How can a binder's loops fit a surface that mixes oily side chains, charged groups and the polar backbone of β-strands? Burying hydrocarbon is generally favorable, but a polar group stripped of water needs a new partner. The target here is an ABM domain-containing protein from Comamonadaceae, and the binder is a nanobody. All structures and outcomes are computed, and every statement about binding rests on a prediction, not a measurement.

Target sequence: MRAVMVRYRVKPEMAAENERLVRAVYAELQAVKPAGLSYQTHKLADGVSFVHVAMYGDGVLESPLPGLTAFKAFTADIKARCDELPVTQELQPIGFFSSLS

Starting nanobody: QVQLQESGGGLVQAGGSLTLSCAVSGLDFDLYTFGWFRQAPGKEREFVAAINWSGSSTYYTDSVKGRFTISRDNAKNTVFLQMNSLKPEDTAVYYCAAGHVFNLGFRRSPRSYDYWGQGTQVTVSS

A model of the two together, with the target as the first chain:
């Protein structure tokens, strides 16, 4: 199992637009339901910082995210939306649990 | 328009060295991970090396470890592949590729890369 985290900060006036673009990614994810992906996006308490965490199951050889039309739209102008550019970190998964649904 | 333009290929004797360059334009260079791939005649395109968005991490296929070095110069929007101790088995067309930081958990997979150069031929004679 693999995991990646991405963190960035948007300009305050772009926070609503960034959230709209991210919500469109999740709408497409709900329709496509790609196998082997766990994906989360969180807005921090400052209202302008965002964290994305992707986890991929064993045997997954590529991310399904770049193939999504909404994901392409989300990434297209992200530099212009940011006060702090995206940084990525590979993560070592040490546990996963969910009973929310 | 995004362009990745490889240069530095050519004919070299076994044991020799080459430096490949990839000039990049039309994208926000510091938001991309870059990779080098190669394709020999009759074979599938294979992963050679990758460098993350900041340059802090580099990755290599086993057959080139210790001989090849990937680097990037963010001020010049250029990616490099230094190839030392070349072998006839290194003969291939070499491709530079760019993948957005949000795309990548699979740096060895060609499908993780959004943009590709046209390739530069490297021929290593014995």
């Amino acid at each position: 199992m693999r995991a990646v985290m991405v963190r960035y900060r948007v300009k305050p006036e772009m926070a609503a637009e960034n959230e709209r673009l991210v919500r469109a990614v999740y709408a497409e994810l709900q329709a496509v339901k790609p196998a082997g992906l766990s994906y989360q996006t969180h807005k921090l308490a400052d209202g302008v910082s965002f964290v994305h965490v992707a986890m991929y199951g064993d045997g997954v050889l590529e991310s399904p995210l770049p193939g999504l039309t909404a994901f392409k739209a989300f990434t297209a102008d992200i530099k212009a939306r940011c006060d702090e550019l995206p940084v990525t970190q590979e993560l070592q998964p040490i546990g996963f649990f969910s009973s929310l649904s | 328009q995004v362009q990745l333009q490889e240069s530095g290929g050519g004919l070299v004797q076994a044991g020799g060295s080459l430096t490949l360059s990839c000039a990049v334009s039309g994208l926000d260079f510091d938001l991309y991970t870059f990779g080098w791939f190669r394709q020999a005649p009759g074979k599938e395109r294979e992963f050679v090396a990758a460098i993350n968005w900041s340059g802090s991490s580099t990755y290599y296929t086993d057959s080139v470890k210790g001989r090849f070095t990937i680097s990037r110069d963010n001020a010049k929007n250029t990616v490099f592949l230094q190839m030392n101790s070349l072998k006839p088995e290194d003969t291939a067309v070499y491709y530079c590729a760019a993948g957005h930081v949000f795309n990548l958990g699979f740096r060895r997979s060609p499908r993780s890369y959004d943009y590709w150069g046209q390739g530069t031929q490297v021929t290593v004679s014995s």

Residues are numbered sequentially along each chain, without an antibody numbering scheme. Each mutant is compared with the parent sequence, meaning the best design up to that point.

What does asparagine in place of Trp53 do in the nanobody's CDR2 loop? It is expected to enhance affinity greatly. Tryptophan rests against target Val87 and hydrogen-bonds to Thr88, whereas asparagine bonds to the target backbone at both Pro86 and Thr88. Binder Asn52 also gains a backbone bond to target Thr88, and binder Ser54 takes over the Val87 contact. A small amide appears to suit this stretch of backbone, and the mutant becomes the parent sequence.

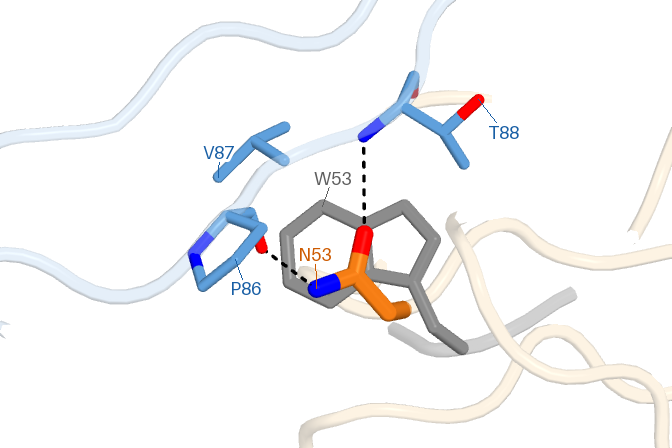
Asparagine in place of Trp53 beside target Pro86, Val87 and Thr88, with the old side chain gray, the new one orange and target residues blue. In every panel, a dashed line is a polar contact in that particular model; the text goes by what most predictions agree on, which may be fewer bonds.

How does CDR3 respond to threonine in place of Phe102, aspartate in place of Asn103 and proline in place of Gly105? The mutant is predicted to bind much worse. Phenylalanine reaches target Val6, Tyr8, Phe71, Phe74 and Pro86, among others, while threonine holds only Thr75 and Ile78. Aspartate keeps the contact with target Pro66, and proline only grazes the surface. Lost hydrophobic burial is a plausible cause, though the three mutations cannot be separated.

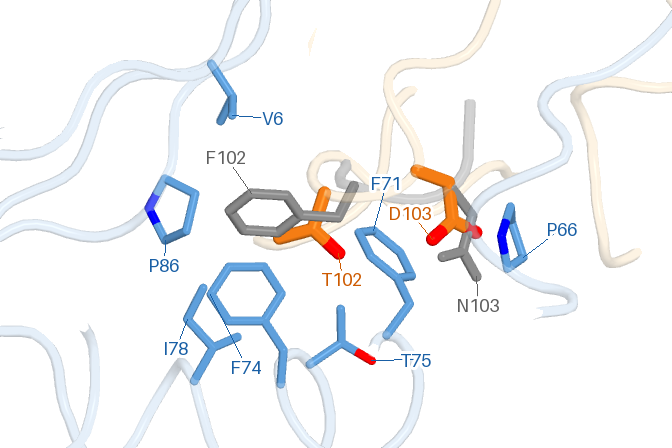
Threonine in place of Phe102 and aspartate in place of Asn103, with target Val6, Pro66, Phe71, Phe74 and Ile78.

What follows from leucine in place of the binder's Asn53? Predicted affinity falls sharply. Leucine leans on target Pro86, but its side chain cannot hydrogen-bond, and both backbone bonds disappear, along with the one from binder Asn52. Since the two residues are similar in size, polarity is probably what matters.

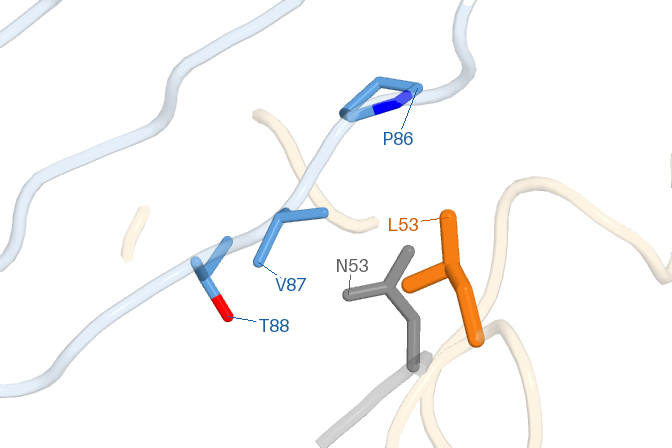
Leucine in place of Asn53, near target Pro86, Val87 and Thr88.

What is the effect in CDR3 of methionine in place of Asn103, leucine in place of Phe106 and lysine in place of Arg107? Together they are expected to reduce affinity. Methionine still meets target Pro66, and leucine keeps target Arg2, Tyr56 and Leu61 while losing Glu62. Lysine retains the positive charge but not arginine's salt bridge to target Glu90. That broken pair may contribute, although no mutation is tested alone.

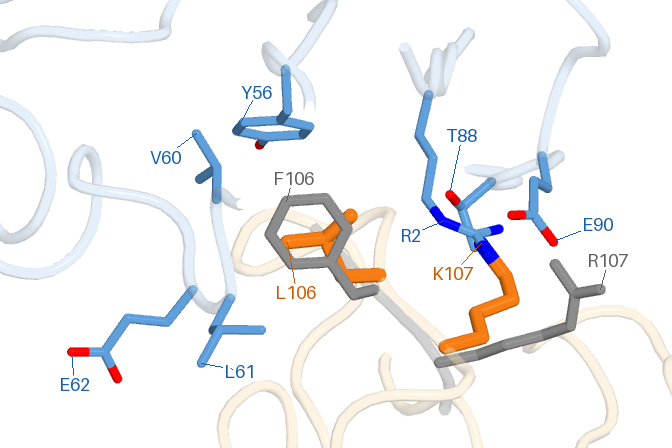
Leucine in place of Phe106 and lysine in place of Arg107, with target Arg2, Tyr56, Leu61, Glu62 and Glu90.

And phenylalanine in place of Leu104, in the same loop? This mutant is predicted to bind better. Leucine only brushes target Val4, but the ring settles among Val4, Val6, Tyr39, His52, Ala54 and Tyr56 on the target's strands and the helical Leu65 and Phe71. It seems to fill a largely hydrophobic pocket between sheet and helix. The mutation is carried forward.

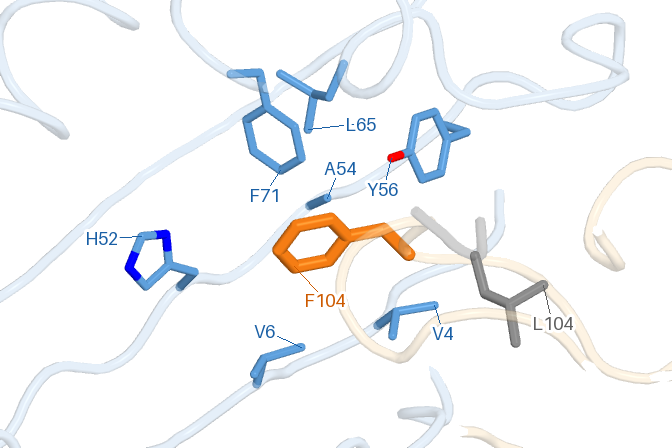
Phenylalanine in place of Leu104, among target Val4, Val6, His52, Ala54, Tyr56, Leu65 and Phe71.

What about methionine in place of Thr33 in CDR1? Predicted affinity is essentially unchanged. Both side chains make only glancing contact with target Thr88, so the extra length finds little to bury. Binder Ser57 gains a hydrogen bond to target Gln89 without evident benefit, and the parent sequence stays.

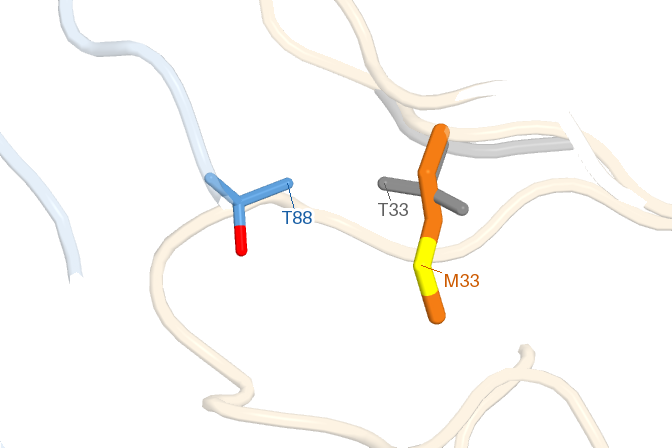
Methionine in place of Thr33, near target Thr88.

What happens when methionine in place of Thr33 is combined with methionine in place of Phe102 and leucine in place of Phe106? The combination is expected to enhance affinity. Binder Met33 remains peripheral. Met102 gives up target Val6, Tyr8 and Phe71, keeps Phe74, Thr75 and Pro86, and adds Ile78. Leu106 adds target Tyr56 to the contacts with Arg2 and Glu90, while binder Phe104 trades packing on Tyr56 for a backbone hydrogen bond to it.

More flexible neighbors may accommodate the Phe104 ring better. Met33 alone makes no clear difference, which points toward the CDR3 pair without singling out either. All three mutations enter the parent sequence.

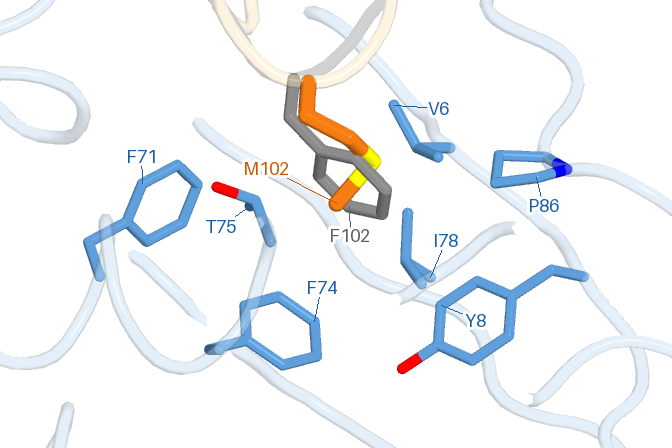
Methionine in place of Phe102, with target Val6, Tyr8, Phe71, Phe74, Thr75, Ile78 and Pro86.

Does glutamate in place of Asp28 in CDR1 matter? The mutant is predicted to bind about as well as its parent. Either acid lies against target Lys79 and forms a salt bridge with it, so the flexible lysine apparently accepts both lengths. Aspartate is retained.

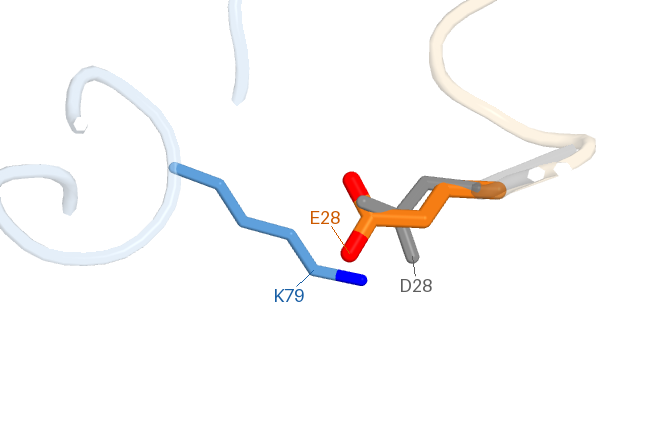
Glutamate in place of Asp28, beside target Lys79.

How does the binder fare with aspartate in place of Asn53, serine in place of Phe104 and tyrosine in place of Arg107? A large loss of affinity is predicted. Aspartate, whose side chain cannot donate a hydrogen bond, keeps the link to target Thr88 but loses Pro86. Serine preserves the backbone bond to target Tyr56 and vacates the pocket. Tyrosine lies along target Thr88, Gln89 and Glu90, and binder Arg108 takes over the salt bridge. The empty pocket is a likely cost, but its share is unknown.

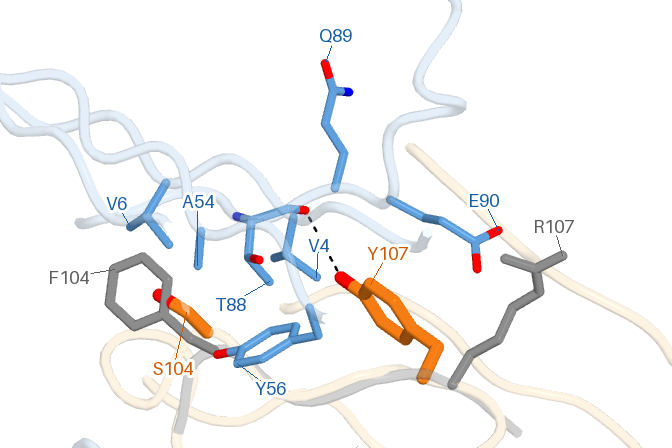
Serine in place of Phe104 and tyrosine in place of Arg107, with target Val4, Val6, Ala54, Tyr56, Thr88 and Glu90.

What comes of valine in place of Asn53, lysine in place of Leu106 and glycine in place of Ser109? This mutant is predicted to bind far worse. Valine and glycine make no lasting contact, so the binder loses its bonds to the target backbone at Pro86, Thr88 and Leu61. Lysine lets go of target Tyr56 and Glu90 and touches only Arg2, a like charge. Any of these changes could contribute.

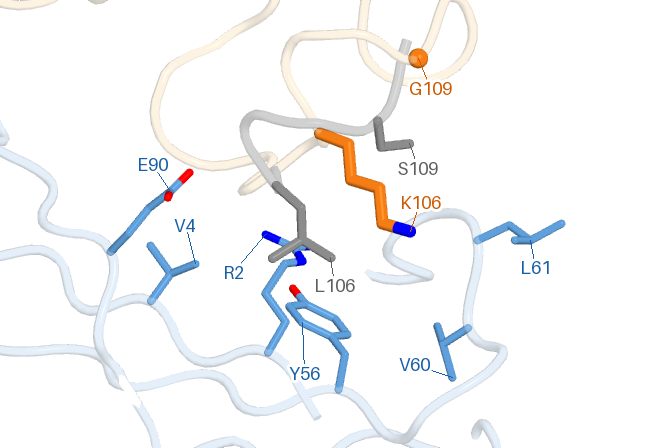
Lysine in place of Leu106 and glycine in place of Ser109, with target Arg2, Tyr56, Leu61 and Glu90.

Where do glutamine in place of Val101, glutamate in place of Asn103 and tryptophan in place of Leu106 leave CDR3? They are expected to reduce affinity substantially. Glutamine replaces packing on target Thr88 with a hydrogen bond, glutamate moves from target Pro66 to Glu62 and Ser63, and tryptophan spreads over the target loop from Val60 to Ser63. The nanobody shifts position, and its Leu31 leaves target Lys79 and Leu85. The new contacts may come at the expense of the overall fit, and two acids side by side could add repulsion.

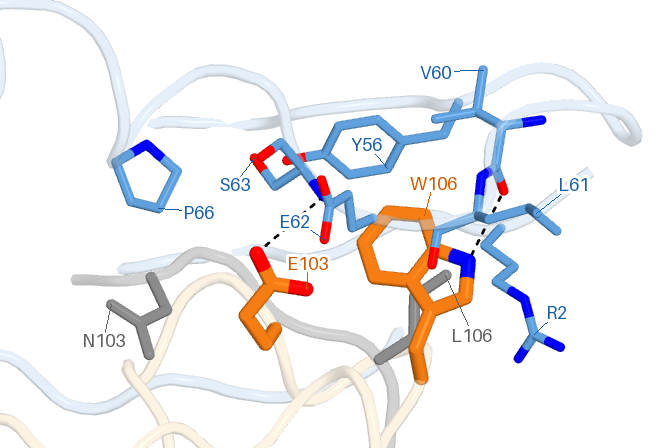
Tryptophan in place of Leu106 and glutamate in place of Asn103, with target Arg2, Tyr56, Leu61, Glu62, Ser63 and Pro66.

How does threonine in place of the binder's Asn53 compare? It is predicted to bind worse. Threonine keeps a hydrogen bond to the backbone of target Pro86 but misses Thr88, and binder Leu31 slips off Pro86. An amide can donate and accept through separate atoms, which may let it span two backbone groups where a single hydroxyl does not.

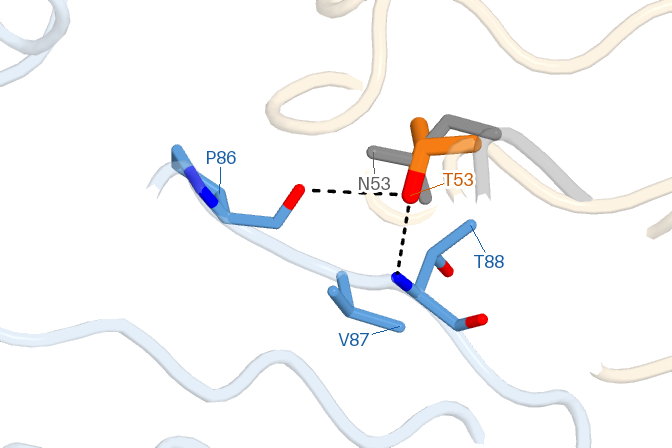
Threonine in place of Asn53, beside target Pro86, Val87 and Thr88.

What changes with leucine in place of Ser109 in CDR3? Predicted binding stays about level. Serine hydrogen-bonds to the backbone of target Leu61, whereas leucine packs against that residue, and binder Arg111 loses its contact there. The exchange seems roughly even, and serine stays.

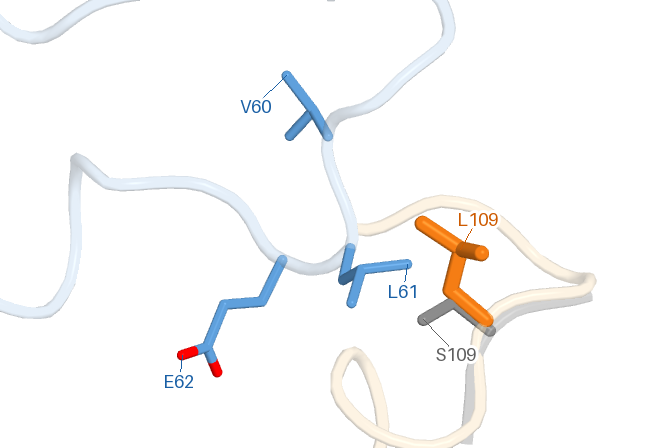
Leucine in place of Ser109, near target Val60, Leu61 and Glu62.

What results from lysine in place of Val101, valine in place of Leu106 and tryptophan in place of Ser112, all in CDR3? The mutant is expected to bind much more weakly, and its position on the target cannot be modelled reliably. In the parent, Val101 sits on target Thr88, Leu106 touches target Arg2, Tyr56 and Glu90, and Ser112 skims target Leu61. Without trustworthy new contacts, the cause remains open.

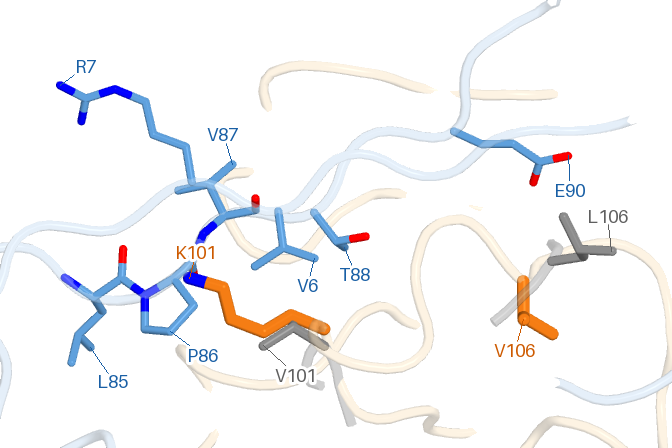
Valine in place of Leu106 and lysine in place of Val101, laid onto the parent's pose near target Val6, Pro86, Thr88 and Glu90.

What does leucine in place of Tyr59 do in CDR2? It is expected to leave affinity much the same. Tyrosine hydrogen-bonds to the backbone of target Glu90, and leucine makes no persistent contact. That bond appears dispensable, perhaps because water can replace it. The parent sequence is kept.

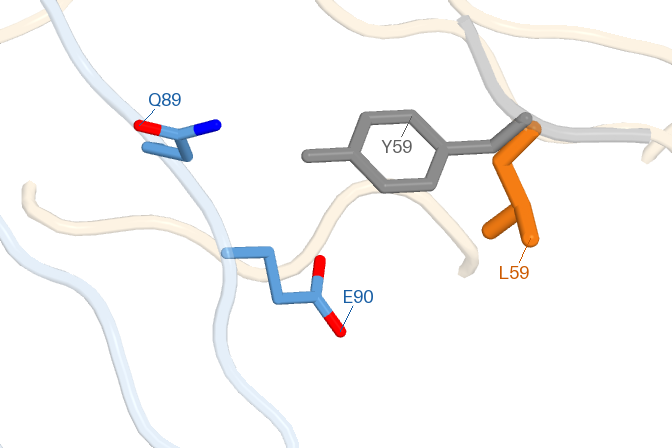
Leucine in place of Tyr59, near target Gln89 and Glu90.

What is the outcome of leucine in place of the binder's Phe104? The mutation is expected to reduce affinity. Leucine now packs against target Val4, Met5, Val6, Tyr39 and Ala54 and keeps the backbone bond to Tyr56, but it misses His52, Leu65 and Phe71. As in the earlier comparison of these two residues, the ring seems better able to span the pocket.

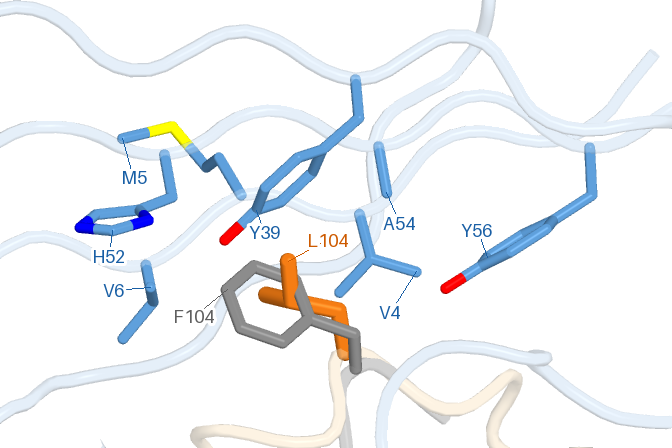
Leucine in place of Phe104, among target Val4, Met5, Val6, Tyr39, His52, Ala54 and Tyr56.

The best design overall therefore carries Met33, Asn53, Met102, Phe104 and Leu106. It is predicted to bind far better than the starting nanobody, with a confidently modelled interface.

Final nanobody: QVQLQESGGGLVQAGGSLTLSCAVSGLDFDLYMFGWFRQAPGKEREFVAAINNSGSSTYYTDSVKGRFTISRDNAKNTVFLQMNSLKPEDTAVYYCAAGHVMNFGLRRSPRSYDYWGQGTQVTVSS

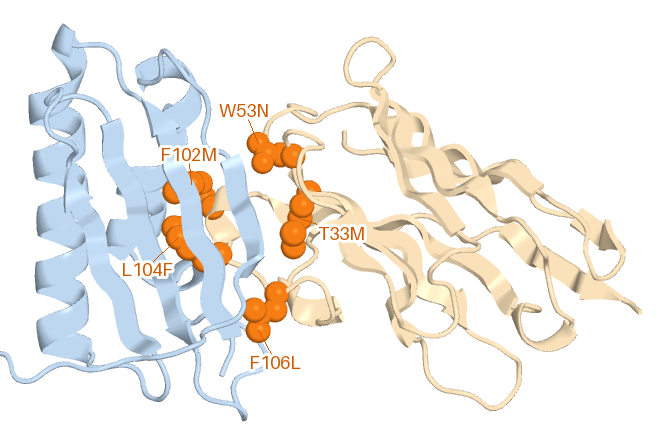
The final complex, with the target pale blue, the binder pale orange and side chains that differ from the start as orange spheres.

For this target, the predictions most clearly favor two binder residues: an asparagine at 53 that bonds to the target backbone at Pro86 and Thr88, and a phenylalanine at 104 that fills the pocket from target Val4 and Val6 across to Leu65 and Phe71. Beside that ring they favor flexible hydrophobic residues, with Met102 against target Phe74, Thr75 and Ile78 and Leu106 against target Tyr56, though these are supported only in combination. The modelled interface also pairs an acid at binder 28 with target Lys79, and binder Arg107 with target Glu90. Binder positions 33, 59 and 109 tolerate the substitutions tried.

The predictions argue against hydrophobic or shorter side chains at binder 53 and smaller ones at 104. Less certainly, because the evidence comes from combined mutations, they disfavor a small polar residue at 102, added charge at 101, 103 or 106, tryptophan at 106 and replacement of Arg107.